Side-chain swaps in a minibinder against a CBS domain-containing protein

The binder covers a largely helical surface of its target, a CBS domain-containing protein from Hyphomicrobiales. A hydrophobic patch lies between a loop on one side and, on the other, a long helical stretch that mixes glutamates with nonpolar side chains.

Target sequence: MRIEKLYPMTSARLMVINVATTPQSAARTLSNPGIGLAVVSETSGKAAGVLSKSDLIRHLTDLEQNASIEKLMSRNIIFCSPSDELQAAWQVMVEHRIQNMPVLGADAKPLGVLDIRDALKVLFEQEQLQEHMLANYIAGIGY

Starting binder, 77 residues in three helices and their loops: GKTRYEIDDEHLRGRMSEEDFARLRARRAERKDLFARNEAAMERAARRGGTDEDQFDFFGNPELAATDQAIAAFFRR

Structure prediction before any mutation:
């Protein structure tokens, strides 16, 4: 299953903040339930980094000194594309220990955020459906 | 089979080898077990570490980490 098939589940978890936003405002954004990651964008709308609650905690001294979002954010974005396979994306999330992974389109445009729990739920549902279809095919419904 | 997605397998008997039939049933049972274990681990994690909406300590929970490894192995097969 391609990641684009999870819309609007992925777009519902998208939170975009501008790189010029204050750290205090970003912290309030990340306090919202269901939001585990904010995508930091340039004015162009291109993703420049990601900001997690862990990023804020690791940089408490910089946050207390009013460090910019650009200093606090992670620039090494591990992401997926709408055309990627969901199972492969889930394996990347487990390997890199990522709970939330940005979905980026053309020119690094933020389209959504994939949550590992949502990914896993859909993978199990897909497996169950495939097994049901195989059983029907063998039973002569598909022949 | 009592549900729309859990067809009674008796009509598949004789339409495939005994080995293939056993593999089908074993994989179905494994999928149901892994799903149930993951849901239970998520519930226990929510009670100990916060709500499901926190999303901050998924990989810090040993039960979830062990379940993820079993699930990864399932999808590799």
């Amino acid at each position: 299953m391609r990641i684009e098939k999870l819309y609007p589940m992925t777009s519902a978890r998208l939170m975009v903040i501008n790189v010029a936003t204050t750290p205090q405002s970003a912290a309030r954004t990340l306090s919202n339930p269901g939001i585990g990651l904010a995508v930091v964008s340039e004015t162009s709308g291109k993703a420049a980094g990601v900001l997690s609650k862990s990023d804020l905690i690791r940089h408490l001294t910089d946050l207390e000194q009013n460090a910019s979002i650009e200093k606090l954010m992670s620039r090494n974005i591990i992401f997926c594309s709408p055309s990627d396979e969901l199972q492969a994306a889930w394996q990347v999330m487990v390997e890199h220990r990522i709970q939330n992974m940005p979905v980026l389109g053309a020119d690094a445009k933020p389209l959504g955020v994939l949550d590992i729990r949502d990914a896993l739920k859909v993978l199990f549902e897909q497996e169950q459906l495939q097994e049901h279809m195989l059983a029907n095919y063998i039973a002569g419904i598909g022949y | 089979g009592k549900t729309r997605y859990e067809i009674d397998d008796e009509h598949l008997r004789g339409r495939m080898s005994e080995e293939d039939f056993a593999r089908l049933r074993a994989r179905r049972a494994e999928r149901k077990d892994l799903f149930a274990r993951n849901e239970a681990a998520m519930e226990r994690a929510a009670r100990r570490g916060g709500t499901d909406e926190d999303q901050f300590d998924f990989f810090g929970n040993p039960e979830l980490a062990a379940t993820d490894q079993a699930i990864a192995a399932f999808f590799r097969r």

Binder helices 1 and 2 follow the target from R117 to A139. The binder's long loop meets the target around Q99, and helix 3 covers target W90, L120 and F124. All structures and binding outcomes here are computed predictions rather than measurements. Every swap is in the binder, and each variant is built from and compared with the best design so far.

Round 1 makes F58I in the long loop, where F58 lies against target Q99, I116 and R117 and hydrogen-bonds to Q99 through its backbone. Predicted binding is improved, and the swap is kept. I58 still touches target Q99 and I116 but loses the bond, while binder R31 gains a salt bridge to target E127. A smaller hydrophobic side chain may let the binder settle more comfortably.

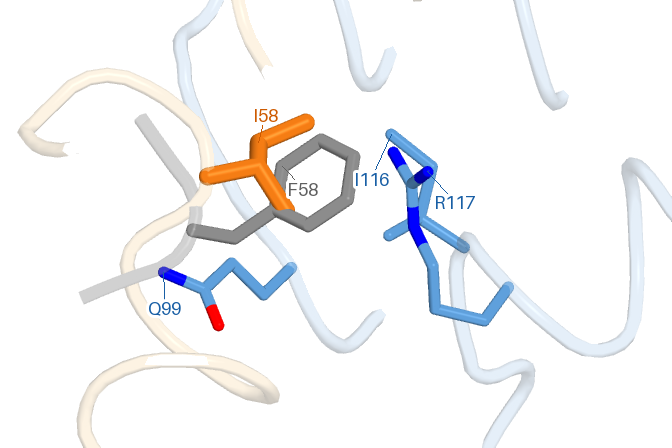
F58I beside target Q99, I116 and R117, with the old side chain gray, the new one orange and target residues blue. Throughout, dashed lines are the polar contacts of just the one model drawn; the text counts only contacts that most of the models share.

Round 2 tries F35D/F56V. F35, on helix 2, rests on target F124, while loop residue F56 touches target G36, Q99 and N100, with a backbone hydrogen bond to Q99. The pair scores far below the best design so far and is dropped. No reliable bound arrangement emerges. Putting a carboxylate against a phenyl ring is a plausible cost, though this round alone cannot separate the swaps.

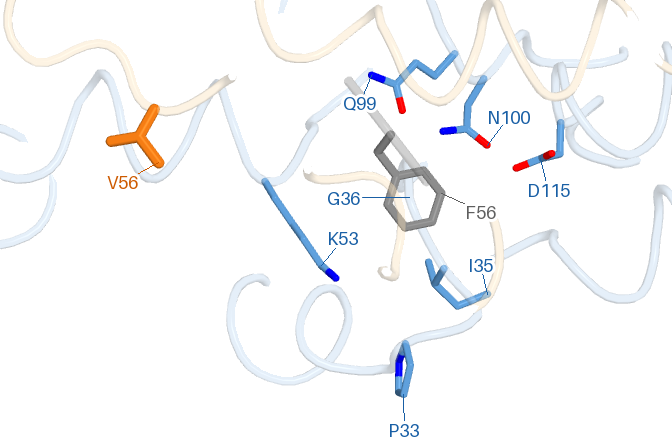
F56V, with the variant laid onto the earlier pose, near target G36, K53, Q99 and N100.

Round 3 makes R28K on helix 2, where the arginine leans on target E131 and forms a salt bridge with it. Predicted binding is greatly reduced, so R28 stays. The variant cannot be placed on the target with confidence. Since lysine keeps the charge, arginine's reach or broad, flat tip is probably what matters.

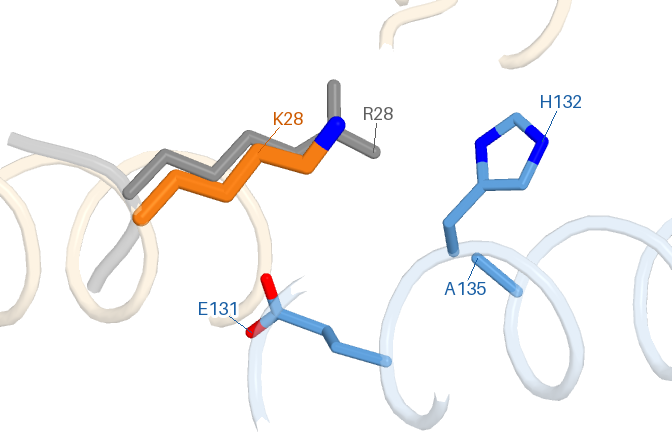
R28K with target E131, H132 and A135.

Round 4 tests H11F/R31S. H11, on helix 1, has no lasting contact, while R31, on helix 2, touches target Q128 and forms salt bridges with E127 and E131. The pair is predicted to weaken binding and is set aside. The binder shifts, F11 meets target A139, and S31 only grazes target F124 and E127. Losing a long, positive side chain beside two glutamates is the likelier cause, although neither swap is isolated.

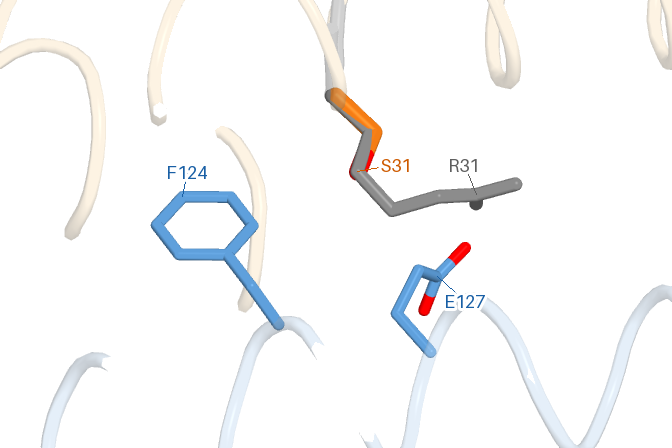
R31S near target F124 and E127, with the old binder laid onto the new pose.

Round 5 takes F56V alone, replacing the ring that touches target G36, Q99 and N100. It is predicted to strengthen binding and is carried forward. V56 keeps just the backbone bond to target Q99, but binder I58 now bonds to Q99 too, and binder F59 regains target I98. Less bulk seems to help the loop seat itself. The result also points to F35D as the damaging swap in round 2.

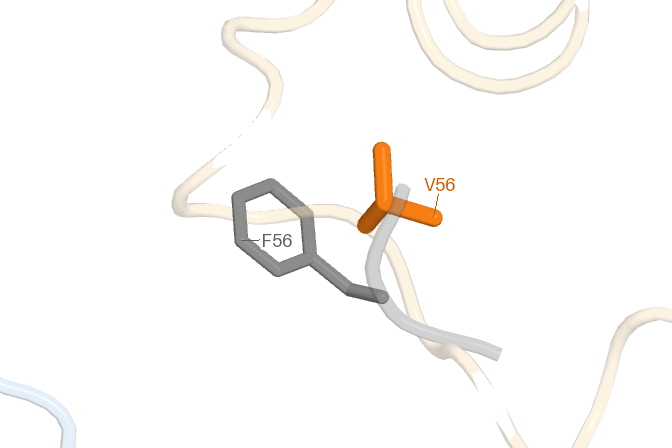
F56V, with the old binder laid onto the new pose and no target residue near enough to draw.

Round 6 combines L24Y/F59M. L24, on helix 2, touches target E131, and F59 spreads from the loop across target V94, R97, I98, Q99 and I116. The variant scores above the best design so far and replaces it. Y24 reaches target L134 and hydrogen-bonds to the backbone of E131, while M59 gives up target V94 and I116. Helix 1 gains hydrogen bonds to target Q128, H132 and N136, though binder R28 loses its salt bridge. Gains along the helices may outweigh the thinner loop contact, but neither swap can be credited alone.

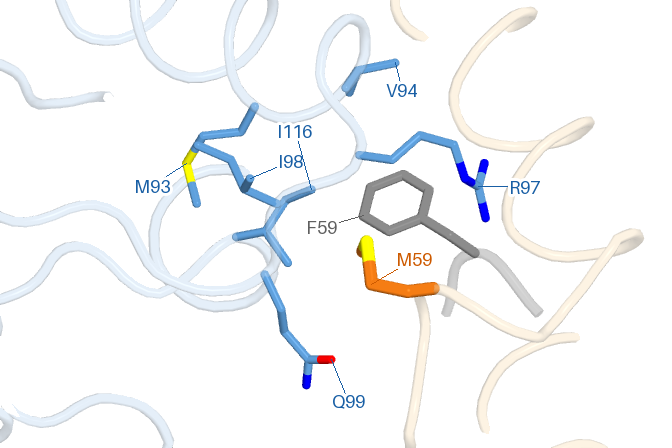
F59M among target V94, R97, I98, Q99 and I116.

Round 7 makes N38F/M59F/D68M. N38, on helix 2, brushes target L120; M59 sits on target R97, I98 and Q99; and D68, on helix 3, touches target V94. Predicted binding is improved, and all three are kept. F38 presses on target L120, F59 recovers target V94 and I116, and M68 covers target W90, I116 and L120. Together they probably bury the hydrophobic patch more fully, while removing a charge from its edge.

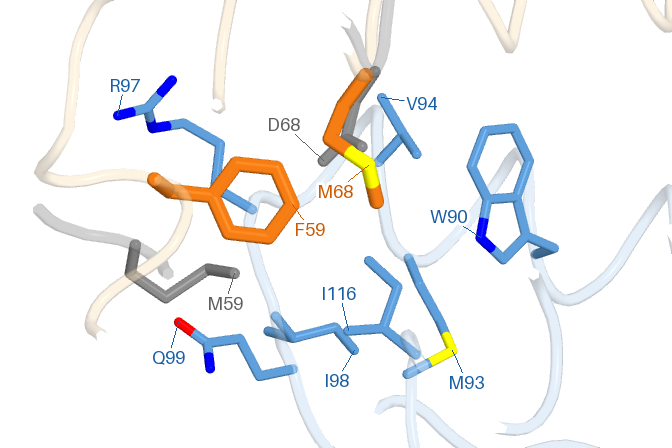
M59F and D68M with target W90, V94, R97, I98 and I116.

Round 8 tries Y24F, at a tyrosine that now only skims target E131, L134 and A135. Predicted binding is essentially unchanged, and Y24 stays. F24 lies against target E131 and L134, which suggests that the hydroxyl adds little here.

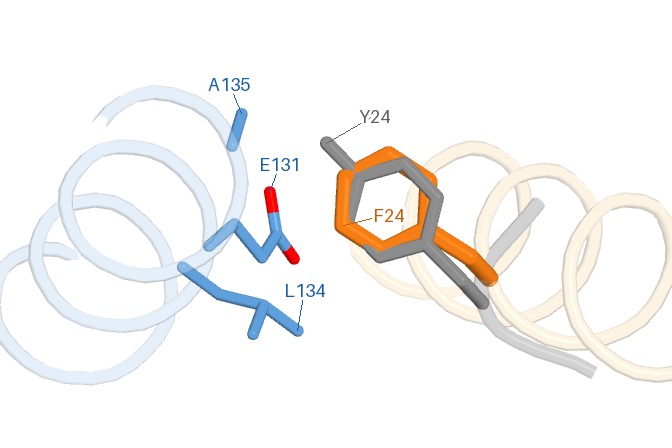
Y24F beside target E131, L134 and A135.

Round 9 tests H11N/T51V/E53N. H11 grazes target A139, and in the loop T51 has no stable partner while E53 grazes target R117. The variant scores about level with the best design so far and is not adopted. N11 touches target A139, the N53 backbone bonds to target R117, and V51 remains without a partner. These positions appear peripheral.

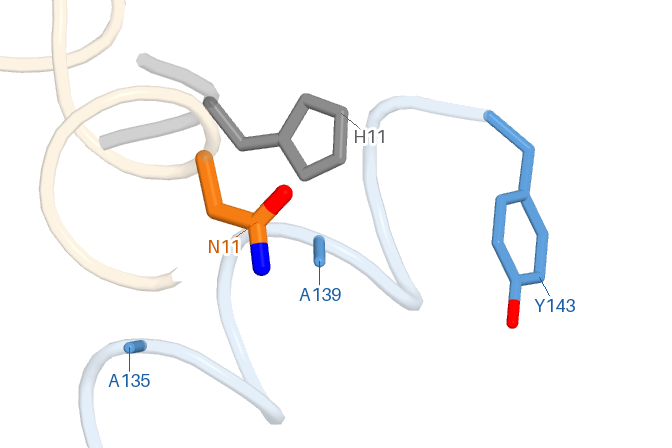
H11N near target A135, A139 and Y143.

Round 10 pairs D54H/F75V. Loop residue D54 hydrogen-bonds to the backbone of target G34. F75, on helix 3, covers target Q87, W90, L123 and F124. The pair is predicted to diminish binding and is discarded. H54 makes only glancing contacts, V75 reaches only target Q87, and binder M68 and A72 lose target L120 and W90, respectively. Valine is probably too short to fill the ring's place, though D54H may contribute.

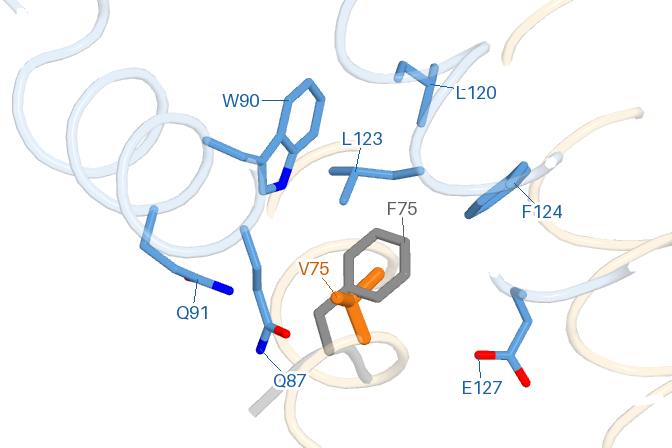
F75V with target Q87, W90, L123 and F124.

Round 11 makes F35W, at the ring resting on target F124. Predicted binding stays about the same, so F35 remains. W35 touches target L120 and K121 as well as F124. There seems to be room for a larger aromatic, but the added contact brings no predicted gain.

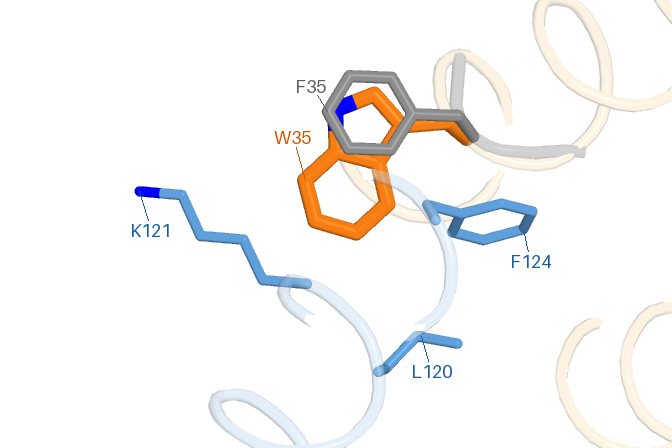
F35W against target L120, K121 and F124.

Round 12 tries D54G, removing the side chain that bonds to the backbone of target G34. The variant scores about even with the best design so far and is not kept. G54 hardly reaches target R117, while the backbone of binder E53 bonds to it. The bond to G34 appears dispensable, or easily offset.

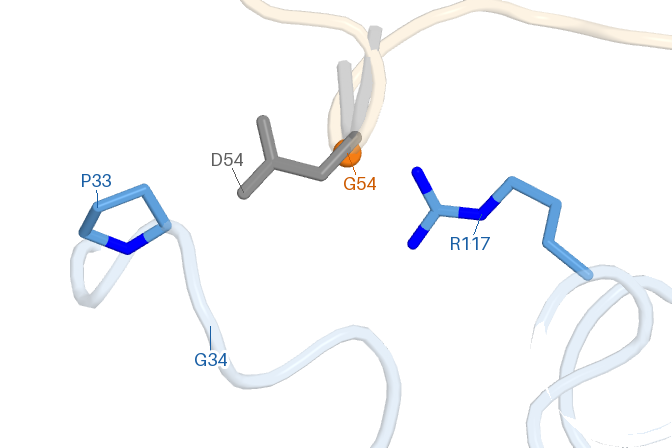
D54G near target P33, G34 and R117.

Round 13 replaces the same partner of target G34 through D54Q. Predicted binding is again about unchanged, and D54 stays. Q54 lies against target R117 and bonds to it through the backbone, while binder Q55 loses a bond to target K53. Tolerance of both glycine and glutamine adds to the suspicion that F75V caused the loss in round 10.

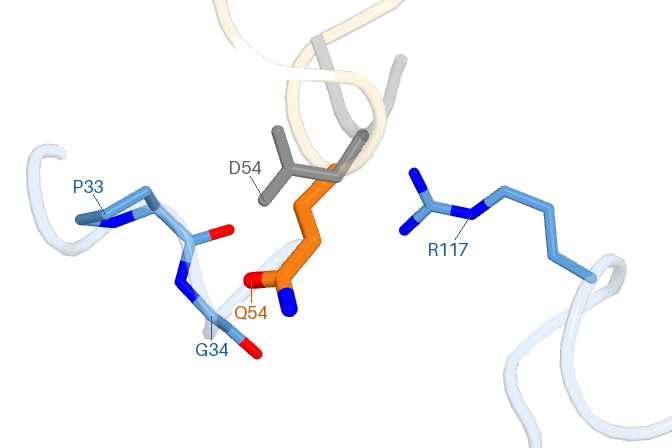
D54Q near target P33, G34 and R117.

Round 14 combines L12Y/F38I/V56K. L12, on helix 1, touches target A135 and I138, F38 sits on target L120, and the V56 backbone bonds to target Q99. Predicted binding is reduced, and none is kept. The binder shifts, with Y12 hydrogen-bonding to target H132 and N136 and I38 still on target L120. K56 lacks the bond to Q99, and binder R28 and R31 both lose target E131. The new bonds apparently fail to repay those losses, for which any of the swaps could be responsible.

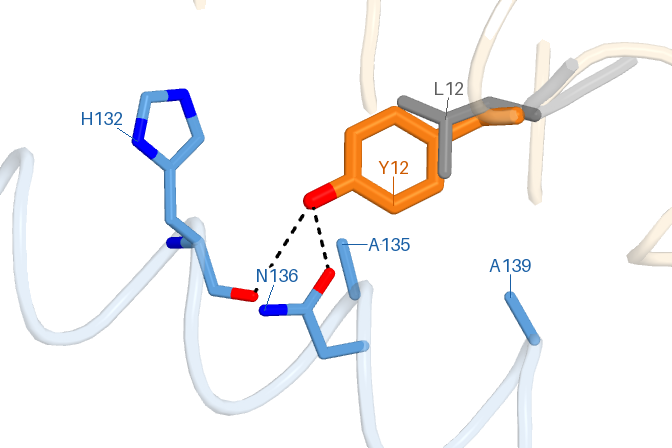
L12Y with target H132, A135, N136 and A139, the old binder laid onto the new pose.

Round 15 tests R31N/E53D. R31 stretches along target F124, E127 and Q128 and forms a salt bridge with E131, while E53 brushes target R117. The pair scores below the best design so far and is dropped. N31 retains only target F124 and E127, and the D53 backbone bonds to target R117. As in round 4, a short, neutral residue at binder position 31 misses target E131, which is the likely cost.

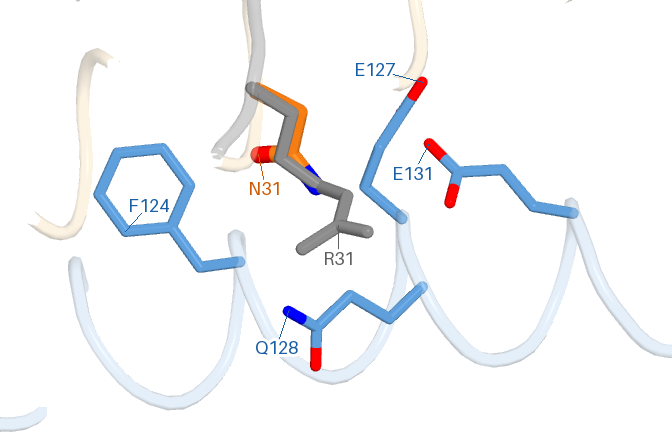
R31N beside target F124, E127, Q128 and E131.

Round 16 makes F59W, where the ring contacts target V94, R97, I98, Q99 and I116. There is no clear change in predicted binding, so F59 stays. W59 touches the same residues, and a hydrogen bond to the backbone of target I98 replaces one to R97. Either aromatic seems to cover this site adequately.

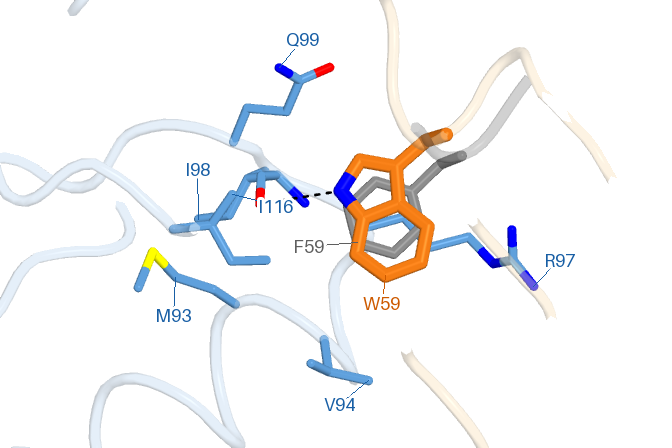
F59W among target V94, R97, I98, Q99 and I116.

Round 17 tries I58Q/A72T. I58 touches target Q99 and R117, and A72, on helix 3, sits against target W90; their backbones bond to target Q99 and Q91, respectively. The pair is predicted to weaken binding sharply and is rejected. The binder moves, Q58 makes a backbone bond with target R97 instead, T72 scarcely meets target W90, and binder R28 and R31 come off target E131. A polar residue in the loop, a branched one crowding the tryptophan, or both may unseat the interface.

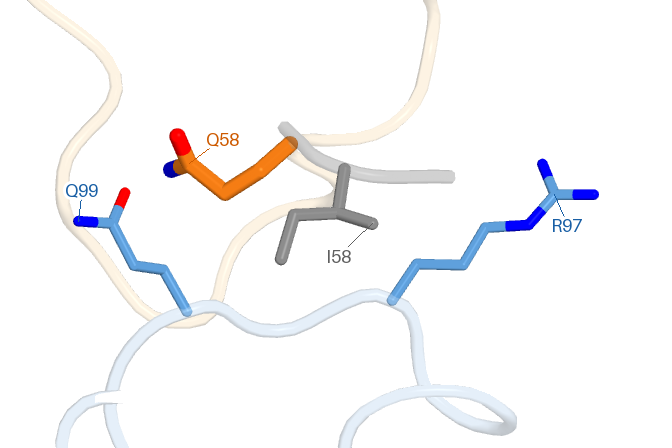
I58Q near target R97 and Q99, with the old binder laid onto the new pose.

Round 18 pairs Y24P/F35Y. Y24 skims target E131, L134 and A135, and F35 rests on target F124. Predicted binding holds roughly steady, and neither is adopted. P24 touches target L134, and Y35 preserves the aromatic contact with F124. Proline usually strains a helix, and the contacts do not explain why it is tolerated here.

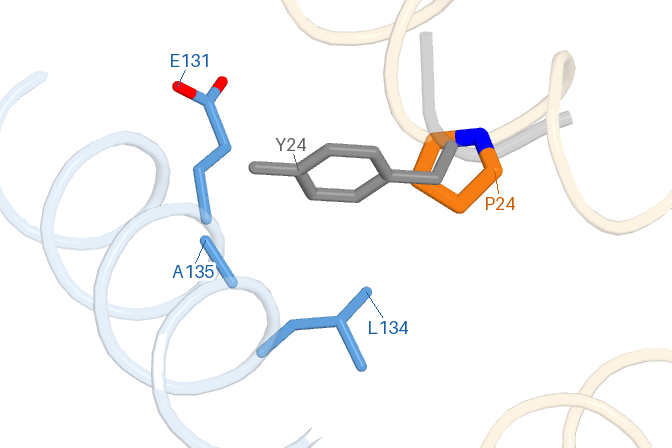
Y24P beside target E131, L134 and A135.

Round 19 makes Y5D/Y24F. Y5, on helix 1, has no persistent contact, and Y24 lightly touches target E131, L134 and A135. The pair is predicted to boost binding and is kept. F24 lies on target E131 and L134. D5 only grazes target H132, but binder R4 and D8 gain hydrogen bonds to target N136 and H132, respectively. Because Y24F alone is neutral in round 8, the gain points to Y5D, at least alongside F24, perhaps by helping its neighbors approach the target.

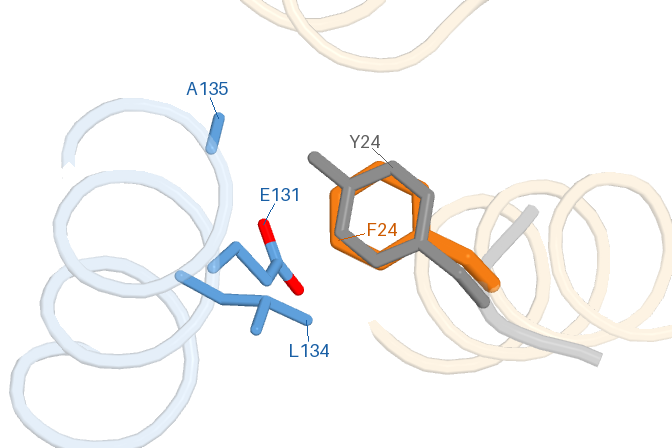
Y24F with target E131, L134 and A135.

The round 19 variant is the best overall, and its predicted binding is far above that of the start, from which it differs by Y5D/L24F/N38F/F56V/F58I/D68M.

Final sequence: GKTRDEIDDEHLRGRMSEEDFARFRARRAERKDLFARFEAAMERAARRGGTDEDQVDIFGNPELAATMQAIAAFFRR

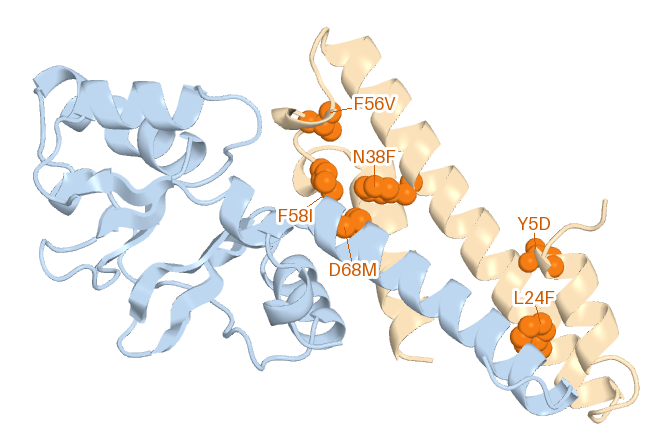
The whole final complex, with the target pale blue, the binder pale orange and the side chains that differ from the start as orange spheres.

The predictions favor a binder that covers target W90, I116, L120 and F124 with nonpolar side chains, here binder F35, F38, M68, I71 and F75, with a small A72 against the tryptophan. Binder position 35 accepts phenylalanine, tyrosine or tryptophan. In the loop, they favor compact hydrophobic residues at binder positions 56 and 58, whose backbones bond to target Q99, and either phenylalanine or tryptophan serves at 59. Facing target E127 and E131, they favor arginine at binder positions 28 and 31. On helix 1, aspartate at 5 goes with hydrogen bonds from binder R4 and D8, while positions 24, 51 and 54 elsewhere in the binder tolerate varied chemistry.

The predictions argue against aspartate at binder position 35 and even the conservative lysine at 28. With less certainty, since these swaps come in groups, they also disfavor shortening 31 or 75, the polar pair I58Q/A72T, and combinations that gain hydrogen bonds at the edge while pulling the arginines off target E131.